User: The target is a bacterial flavodoxin, and its site mixes acidic side chains, small polar loop residues and aromatic rings. How can a minibinder satisfy all three?

Target: MKRVLVIYGSTTGNTEFVAHRIGEIMANEGVAVELRDVVNAQISDLFSEYELIILGCSTWGEEDIGFQEDFESFYYGLSEVDFTGKPFALFGCGDSGYKHFCGAVDELEDRLQQQGAEFVGAALKIDGEPEEALEQIDQWSSEIAAGL

Starting binder: MTPEEILEEGLEEFEVDFDLDAEQTYKAIGDRRRLSVKDGDRQIVVRVRLDEDGEIEEARVYYFDRRERPARVLRYRRDDGRLRREEERVYYGR

Here is the predicted structure of the unmutated complex.
Amino acid sequence: MKRVLVIYGSTTGNTEFVAHRIGEIMANEGVAVELRDVVNAQISDLFSEYELIILGCSTWGEEDIGFQEDFESFYYGLSEVDFTGKPFALFGCGDSGYKHFCGAVDELEDRLQQQGAEFVGAALKIDGEPEEALEQIDQWSSEIAAGL
Amino acid sequence: MTPEEILEEGLEEFEVDFDLDAEQTYKAIGDRRRLSVKDGDRQIVVRVRLDEDGEIEEARVYYFDRRERPARVLRYRRDDGRLRREEERVYYGR
């Protein structure tokens, strides 16, 4: 059975909602999914027995790209870690009215890629209320699960 | 002070008014507690961190005037037996 870990940072609850929905869809397709608020995650968790790590974070700031505050510490903890051949998938909630729509996701992707990570599919970027984007979330989740 | 009293202070400081029937949720995450009030696209979030005796040691109040990025944040820390506001951050707007 394929095992997936979803780690997310959430202040408003939107990123948490998306994480749970991803987990529901993938579990319905026979994947063992674990959800973890980033405040309860450690870098060593990324090297446990998972076929895929999914990371989710909203973008903070306007001119400068920042991370949701709980995820920020985790992000800086990634420094100098070797992710060669390690598969990831990314998601984030945002608002396309901001200058850097889901810029934290792009920054996270760049960092992981520089450290050798591989990505399963394009990042899931949710504009607006995630409860109104269920079709997008579900399709993405099913595609990720099918590629395991 | 309670998370609800901290919320009321935040509403006053941010000069915003939420519907009395606005959607309110409460969640415990380890030694943290989150109180969230959502009214349309606007949301105010109070997060507190509890010490080992269950007293609030730190608190933060976030105001989101639209999705996902805070417009304003107030930070509190217990000092000399009281929660005191130690920082305000304005990301954009006023």

Model: It has to balance charge, hydrogen bonding and packing. Every structure and binding outcome here is computed rather than measured. I label target residues as such; the rest are the binder's. Each mutant is built on and compared with the incumbent, the best design so far.

User: Up, down or flat: how does binding respond to Y to W at position 62, R to D at position 67 and P to R at position 70?

Model: Far down, by prediction. Y62 and P70 lie against target W60, and R67 pairs with target E129. Aspartate might repel that glutamate, but the mutant has no reliable pose to confirm it.

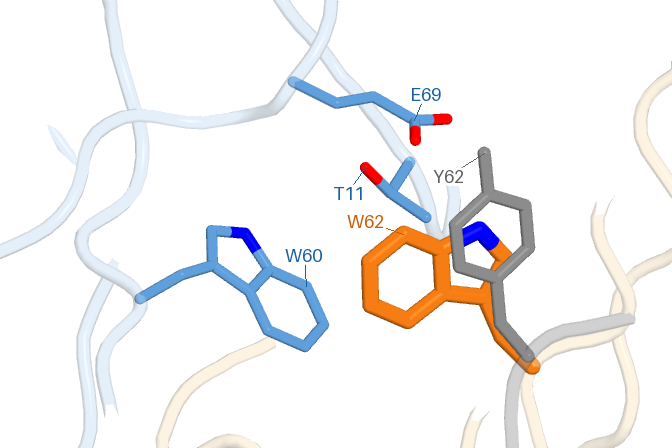
Y to W at position 62 near target T11, W60 and E69, with old side chain gray, new orange and target blue. These views use one predicted model apiece and draw its polar contacts as dashes; only those that persist from model to model count as bonds in the text.

User: Does R to I at position 67, E to D at position 68 and R to Q at position 69 strengthen, weaken or preserve binding?

Model: Strengthens, by this estimate, making a new incumbent. I67 gives up a salt bridge but still covers target G128 and E129. The shorter D68 keeps hydrogen bonds to target T12 and N14 and reaches target S58, while Q69 bonds to target G61 and Y98. Smaller side chains may fit these loops better.

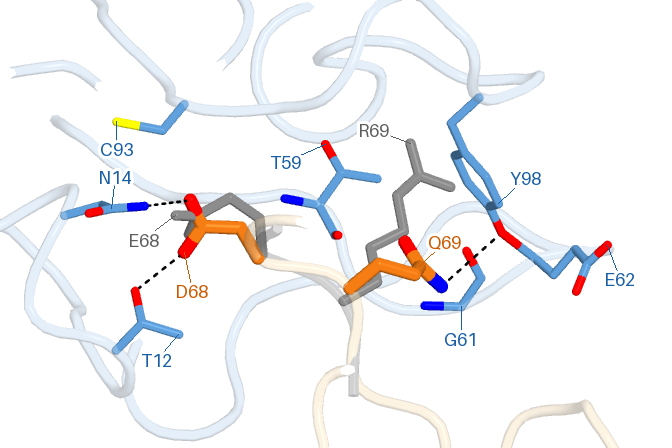
E to D at position 68 and R to Q at position 69, near target T12, N14, G61 and Y98.

User: Is it harmful or helpful to combine D to A at position 39, D to I at position 68, P to E at position 70 and Y to F at position 92?

Model: Very harmful, the prediction suggests. The binder shifts, position 68 loses its bonds to target T12 and N14, and position 70 leaves target W60. Isoleucine's nonpolar side chain cannot replace those bonds, which probably contributes.

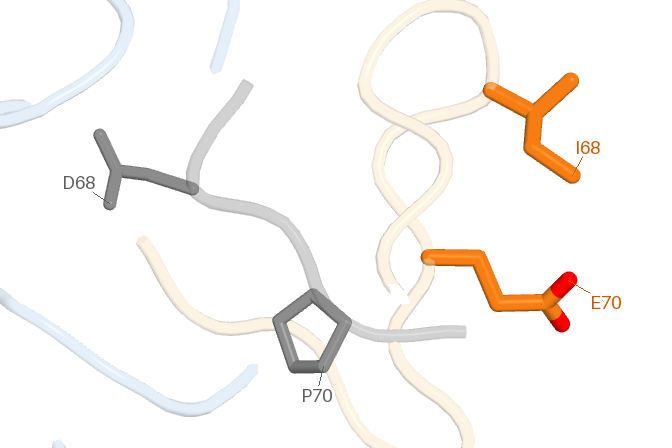
D to I at position 68 and P to E at position 70, with the old binder overlaid on the new pose.

User: Can K to R at position 27, R to E at position 47 and R to D at position 49 out-bind the incumbent?

Model: Yes, as modelled, and this mutant takes over. R27 adds packing to its salt bridge with target E16. E47 forfeits bridges to target E69 and D70 and sits near the latter's like charge, while position 49 makes no steady contact. Those losses do not explain a gain, but new contacts may compensate: I29 with target D37, R32 with target D70 and R34 with target S10.

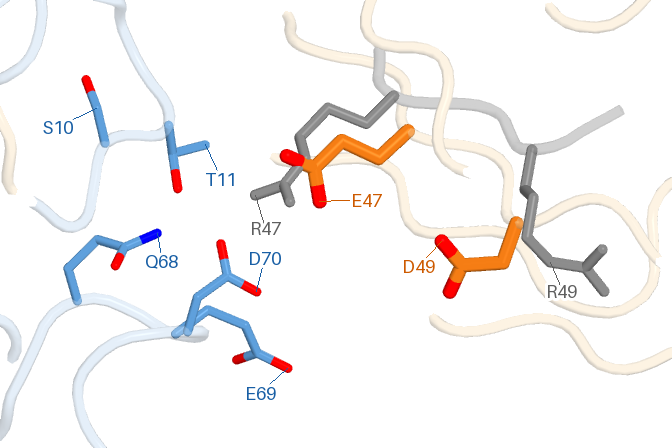
R to E at position 47 and R to D at position 49, near target T11, E69 and D70.

User: Up, down or flat for E to A at position 13, Y to W at position 62, E to P at position 88 and V to E at position 90?

Model: Up, by prediction, and all four carry forward. Only position 62 touches the target, meeting its T11, W60 and E69 before and after. The broader indole may cover them better. The earlier failure with W62 therefore probably reflects its accompanying residues.

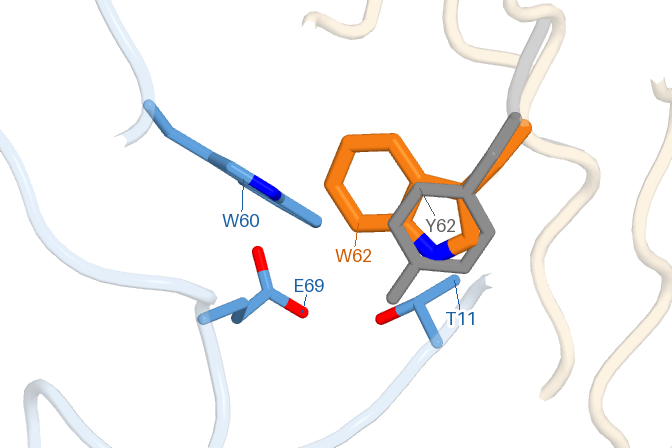
Y to W at position 62, beside target T11, W60 and E69.

User: What is your estimate for Q to R at position 43, R to P at position 66, P to A at position 70 and R to Y at position 75?

Model: Predicted binding weakens greatly, with no dependable pose. The substitutions replace Q43's bond to target T12, P70's contact with target W60, and arginines paired with target E62 and E69. Losing those charge pairs may matter.

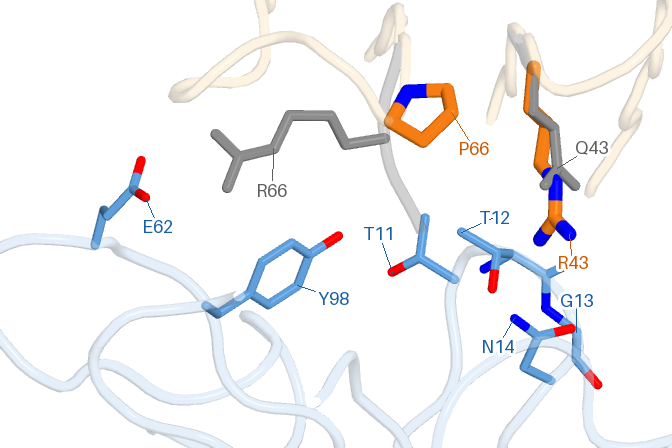
Q to R at position 43 and R to P at position 66, overlaid on the incumbent's pose near target T12, E62 and Y98.

User: Harmful or helpful: R to G at position 34, R to L at position 60 and D to Q at position 68?

Model: Very harmful, as computed. G34 loses the bond to target S10's backbone, and L60 drops a marginal contact. Q68 still bonds to target T12 but leaves target N14. Glycine may also loosen its strand.

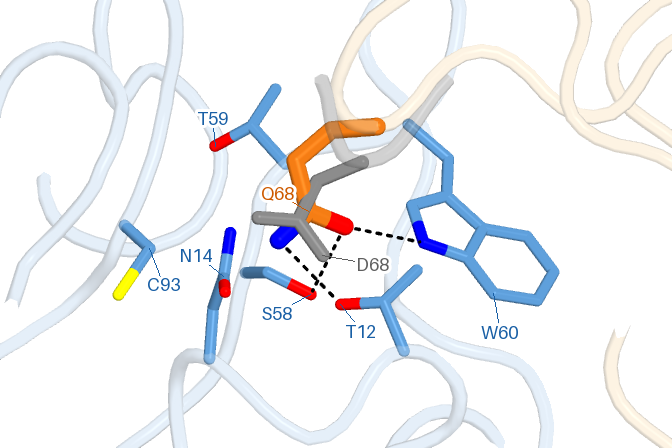
D to Q at position 68, among target T12, N14, S58 and W60.

User: Can Q to E at position 43, R to K at position 66 and Y to F at position 92 beat the incumbent?

Model: No, it is predicted to fall far short. E43 loses the bond to target T12's backbone, plausibly because glutamate lacks an amide donor. K66 bonds to target Y98 but no longer pairs with target E62, and F92 loses a faint contact.

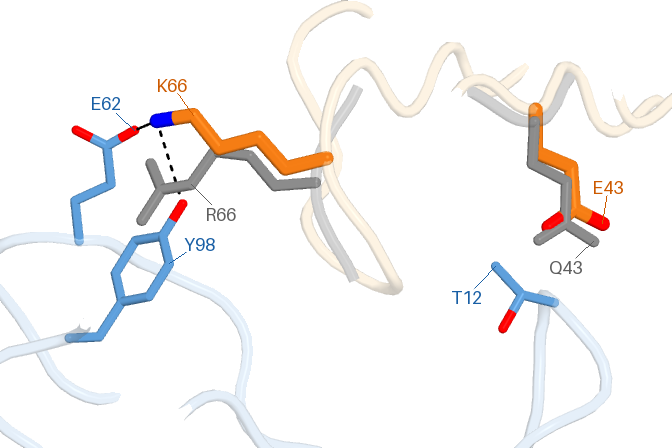
R to K at position 66 and Q to E at position 43, near target T12, E62 and Y98.

User: Which way does binding go with I to V at position 29, R to F at position 32, R to P at position 34 and I to T at position 67?

Model: Sharply down, by prediction, and no trustworthy pose emerges. The original residues engage target D37, D70, S10 and E129, respectively. Phenylalanine cannot form R32's salt bridge, and proline may distort the strand.

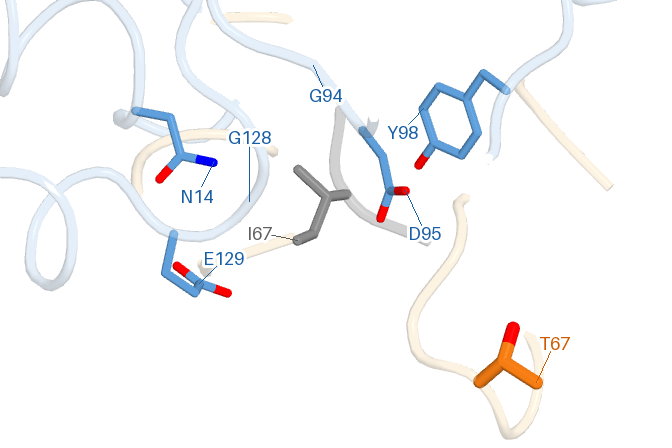
I to T at position 67, overlaid on the incumbent's pose near target Y98, G128 and E129.

User: Stronger, weaker or unchanged with I to Y at position 29, R to A at position 34 and R to Y at position 94?

Model: Much weaker, by this estimate. A34 loses target S10, and position 29 moves from target D37 to target V39. In the shifted pose, Y94 only grazes the target's loops while I67 leaves target G128 and E129, apparently a poor exchange.

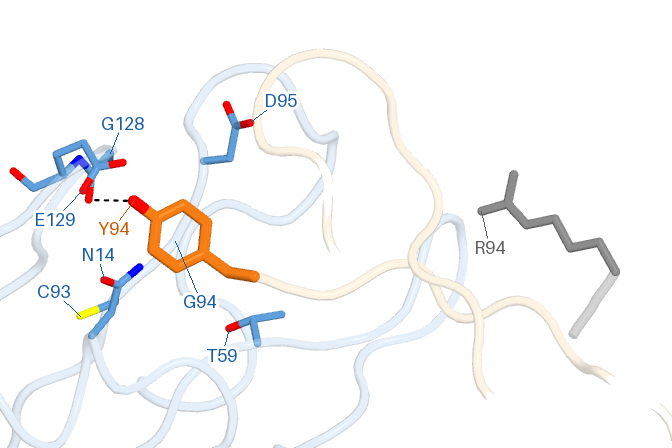
R to Y at position 94 near target N14, T59 and C93, with the old binder overlaid on the new pose.

User: Do V to S at position 45, F to L at position 64 and R to W at position 66 help or harm?

Model: They do great harm in the prediction, leaving the pose uncertain. V45 and F64 normally cover target T11, and F64 also meets target T12 and W60. Smaller replacements may underfill this patch, and tryptophan cannot salt-bridge to target E62.

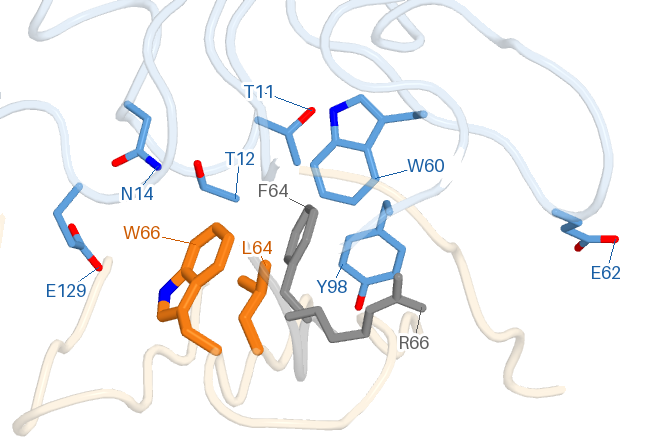
R to W at position 66 and F to L at position 64, near target T11, W60, E62 and Y98.

User: Can W to Y at position 62, I to D at position 67, D to E at position 68 and Q to P at position 69 out-bind the incumbent?

Model: No, it falls far short as modelled. Y62 gains a bond to target E69, but the binder shifts, positions 67 and 68 disengage, and P69 loses target G61. Since E68 makes contacts in the starting design, its new neighbours may be responsible.

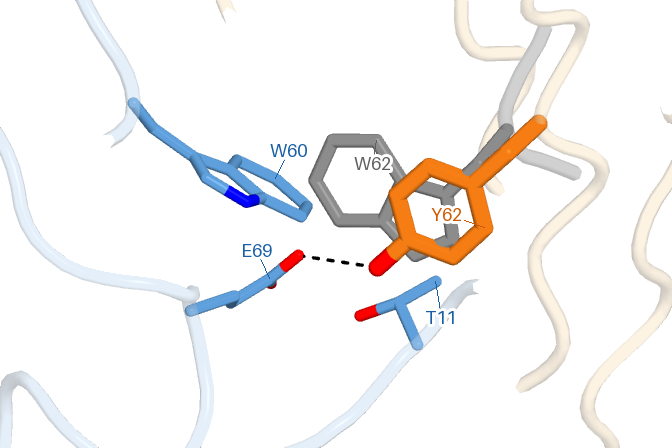
W to Y at position 62, beside target T11, W60 and E69.

User: Up, down or flat for Q to E at position 43, I to R at position 67 and Q to R at position 69?

Model: Far down, by prediction, without a credible pose. Q43's amide, which bonds to target T12, disappears again, and long arginines replace compact residues beside target Y98. Adding positive charge here seems insufficient, even against an acidic target.

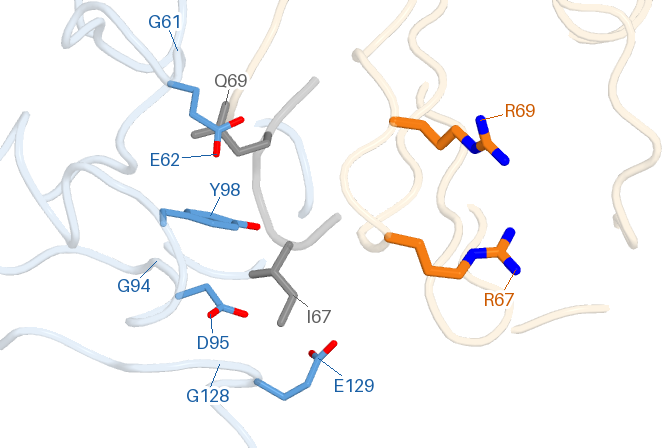
Q to R at position 69 and I to R at position 67, overlaid on the incumbent's pose near target G61, Y98 and E129.

User: What do you expect from R to Y at position 60, I to Q at position 67 and R to Y at position 75?

Model: Much weaker predicted binding. Q67 bonds to target N14 and E129 but loses the backbone bond to target Y98. Position 60 stays marginal, and Y75 gives up the salt bridge to target E69. The losses may outweigh the new bonds.

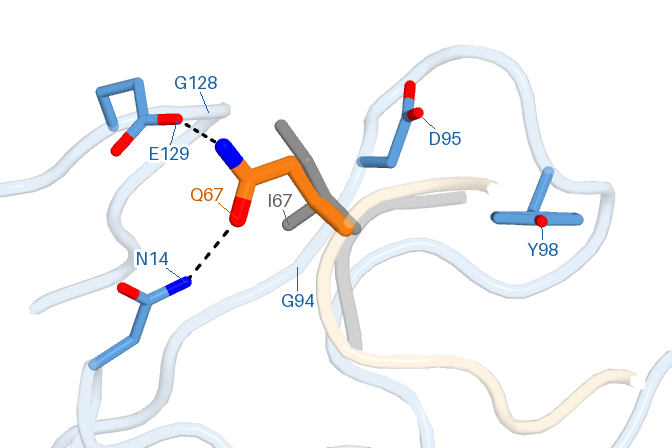
I to Q at position 67, near target N14, Y98 and E129.

User: Harmful or helpful: V to T at position 45, F to I at position 64, Q to N at position 69 and Y to V at position 91?

Model: Very harmful, as computed, with no convincing pose. Both replaced rings rest against target W60, and branched aliphatic residues may cover it poorly. The shorter N69 might also miss target G61.

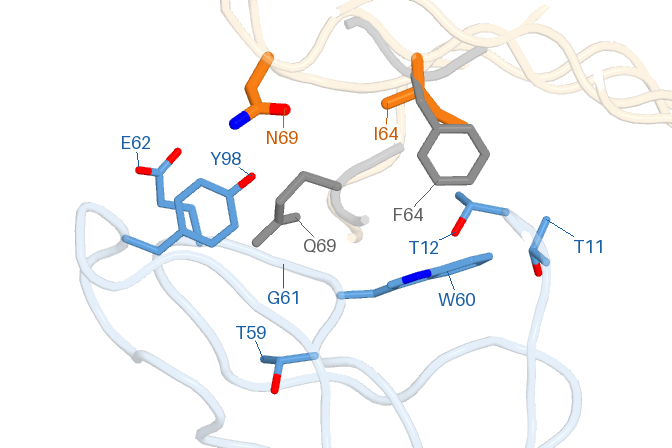
Q to N at position 69 and F to I at position 64, overlaid on the incumbent's pose near target T11, W60 and G61.

User: Can R to Y at position 27, F to M at position 64 and I to R at position 67 surpass the incumbent?

Model: No, it is predicted to fall short. M64 keeps the same packing partners, but Y27 loses the salt bridge to target E16. R67 gains one to target E129 while surrendering its backbone bond to target Y98.

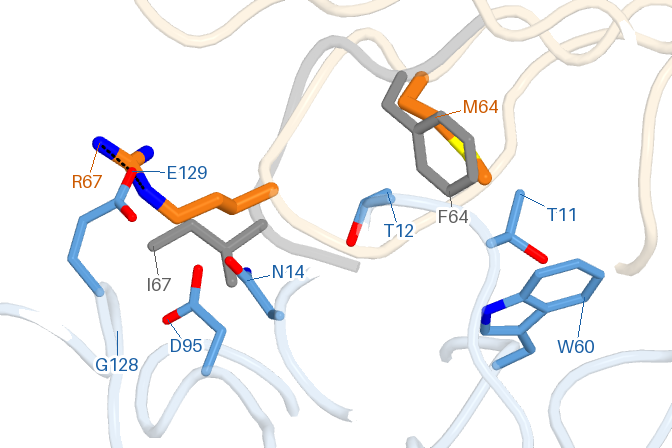
I to R at position 67 and F to M at position 64, near target T11, W60 and E129.

User: Up, down or flat for I to E at position 29, R to Y at position 32, Q to V at position 69 and Y to L at position 92?

Model: Down, by prediction. E29 leaves target D37, perhaps through repulsion, and Y32 loses the bridge to target D70. V69 retains target Y98 but not the bond to target G61, while position 92 remains peripheral.

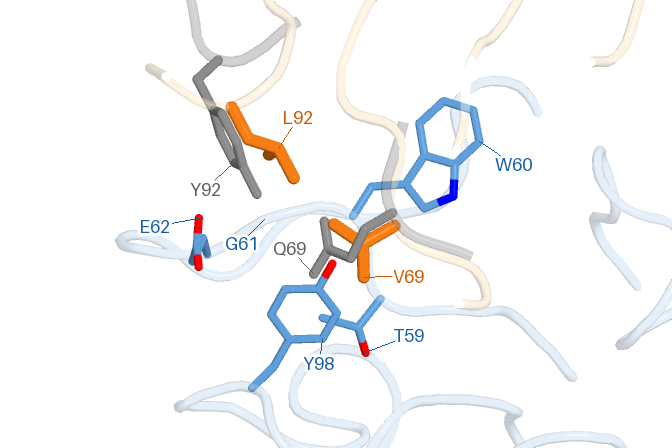
Q to V at position 69 and Y to L at position 92, near target G61, E62 and Y98.

User: Which design is best overall, and what does this target want?

Model: The incumbent carrying A13, R27, E47, D49, W62, I67, D68, Q69, P88 and E90 is predicted to bind far better than the start, with a confidently modelled interface.

Final binder: MTPEEILEEGLEAFEVDFDLDAEQTYRAIGDRRRLSVKDGDRQIVVEVDLDEDGEIEEARVWYFDRIDQPARVLRYRRDDGRLRREEPREYYGR

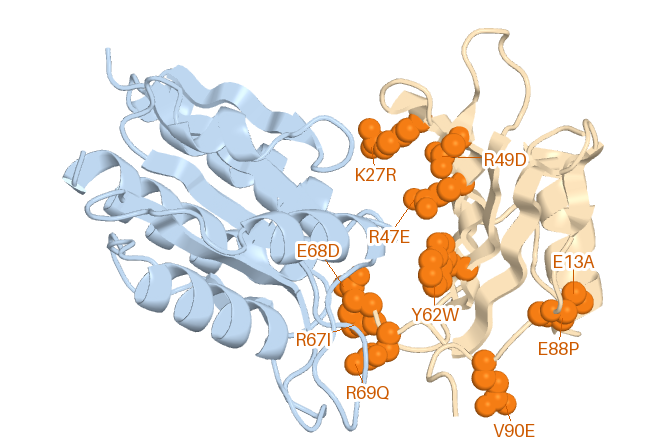
The final complex, with target pale blue, binder pale orange and substituted side chains as orange spheres.

The predictions favor a hydrophobic patch of V45, W62, F64, P70 and Y91 over target T11 and W60. Beside it they favor a compact loop: nonpolar I67 against target G128 and E129, short acidic D68 bonding to target T12 and N14, and Q69's amide at target G61. Another amide, Q43, suits target T12's backbone.

Around these, they favor arginines at positions 27, 32, 66 and 75 facing target carboxylates, and at position 34 for target S10. Yet positive charge is not preferred everywhere, as positions 47, 67 and 69 show. They disfavor mutants that shrink the aromatic patch, put acids at positions 43 or 67, or strip those outer arginines. Because substitutions always come in groups, each single-position preference remains an inference.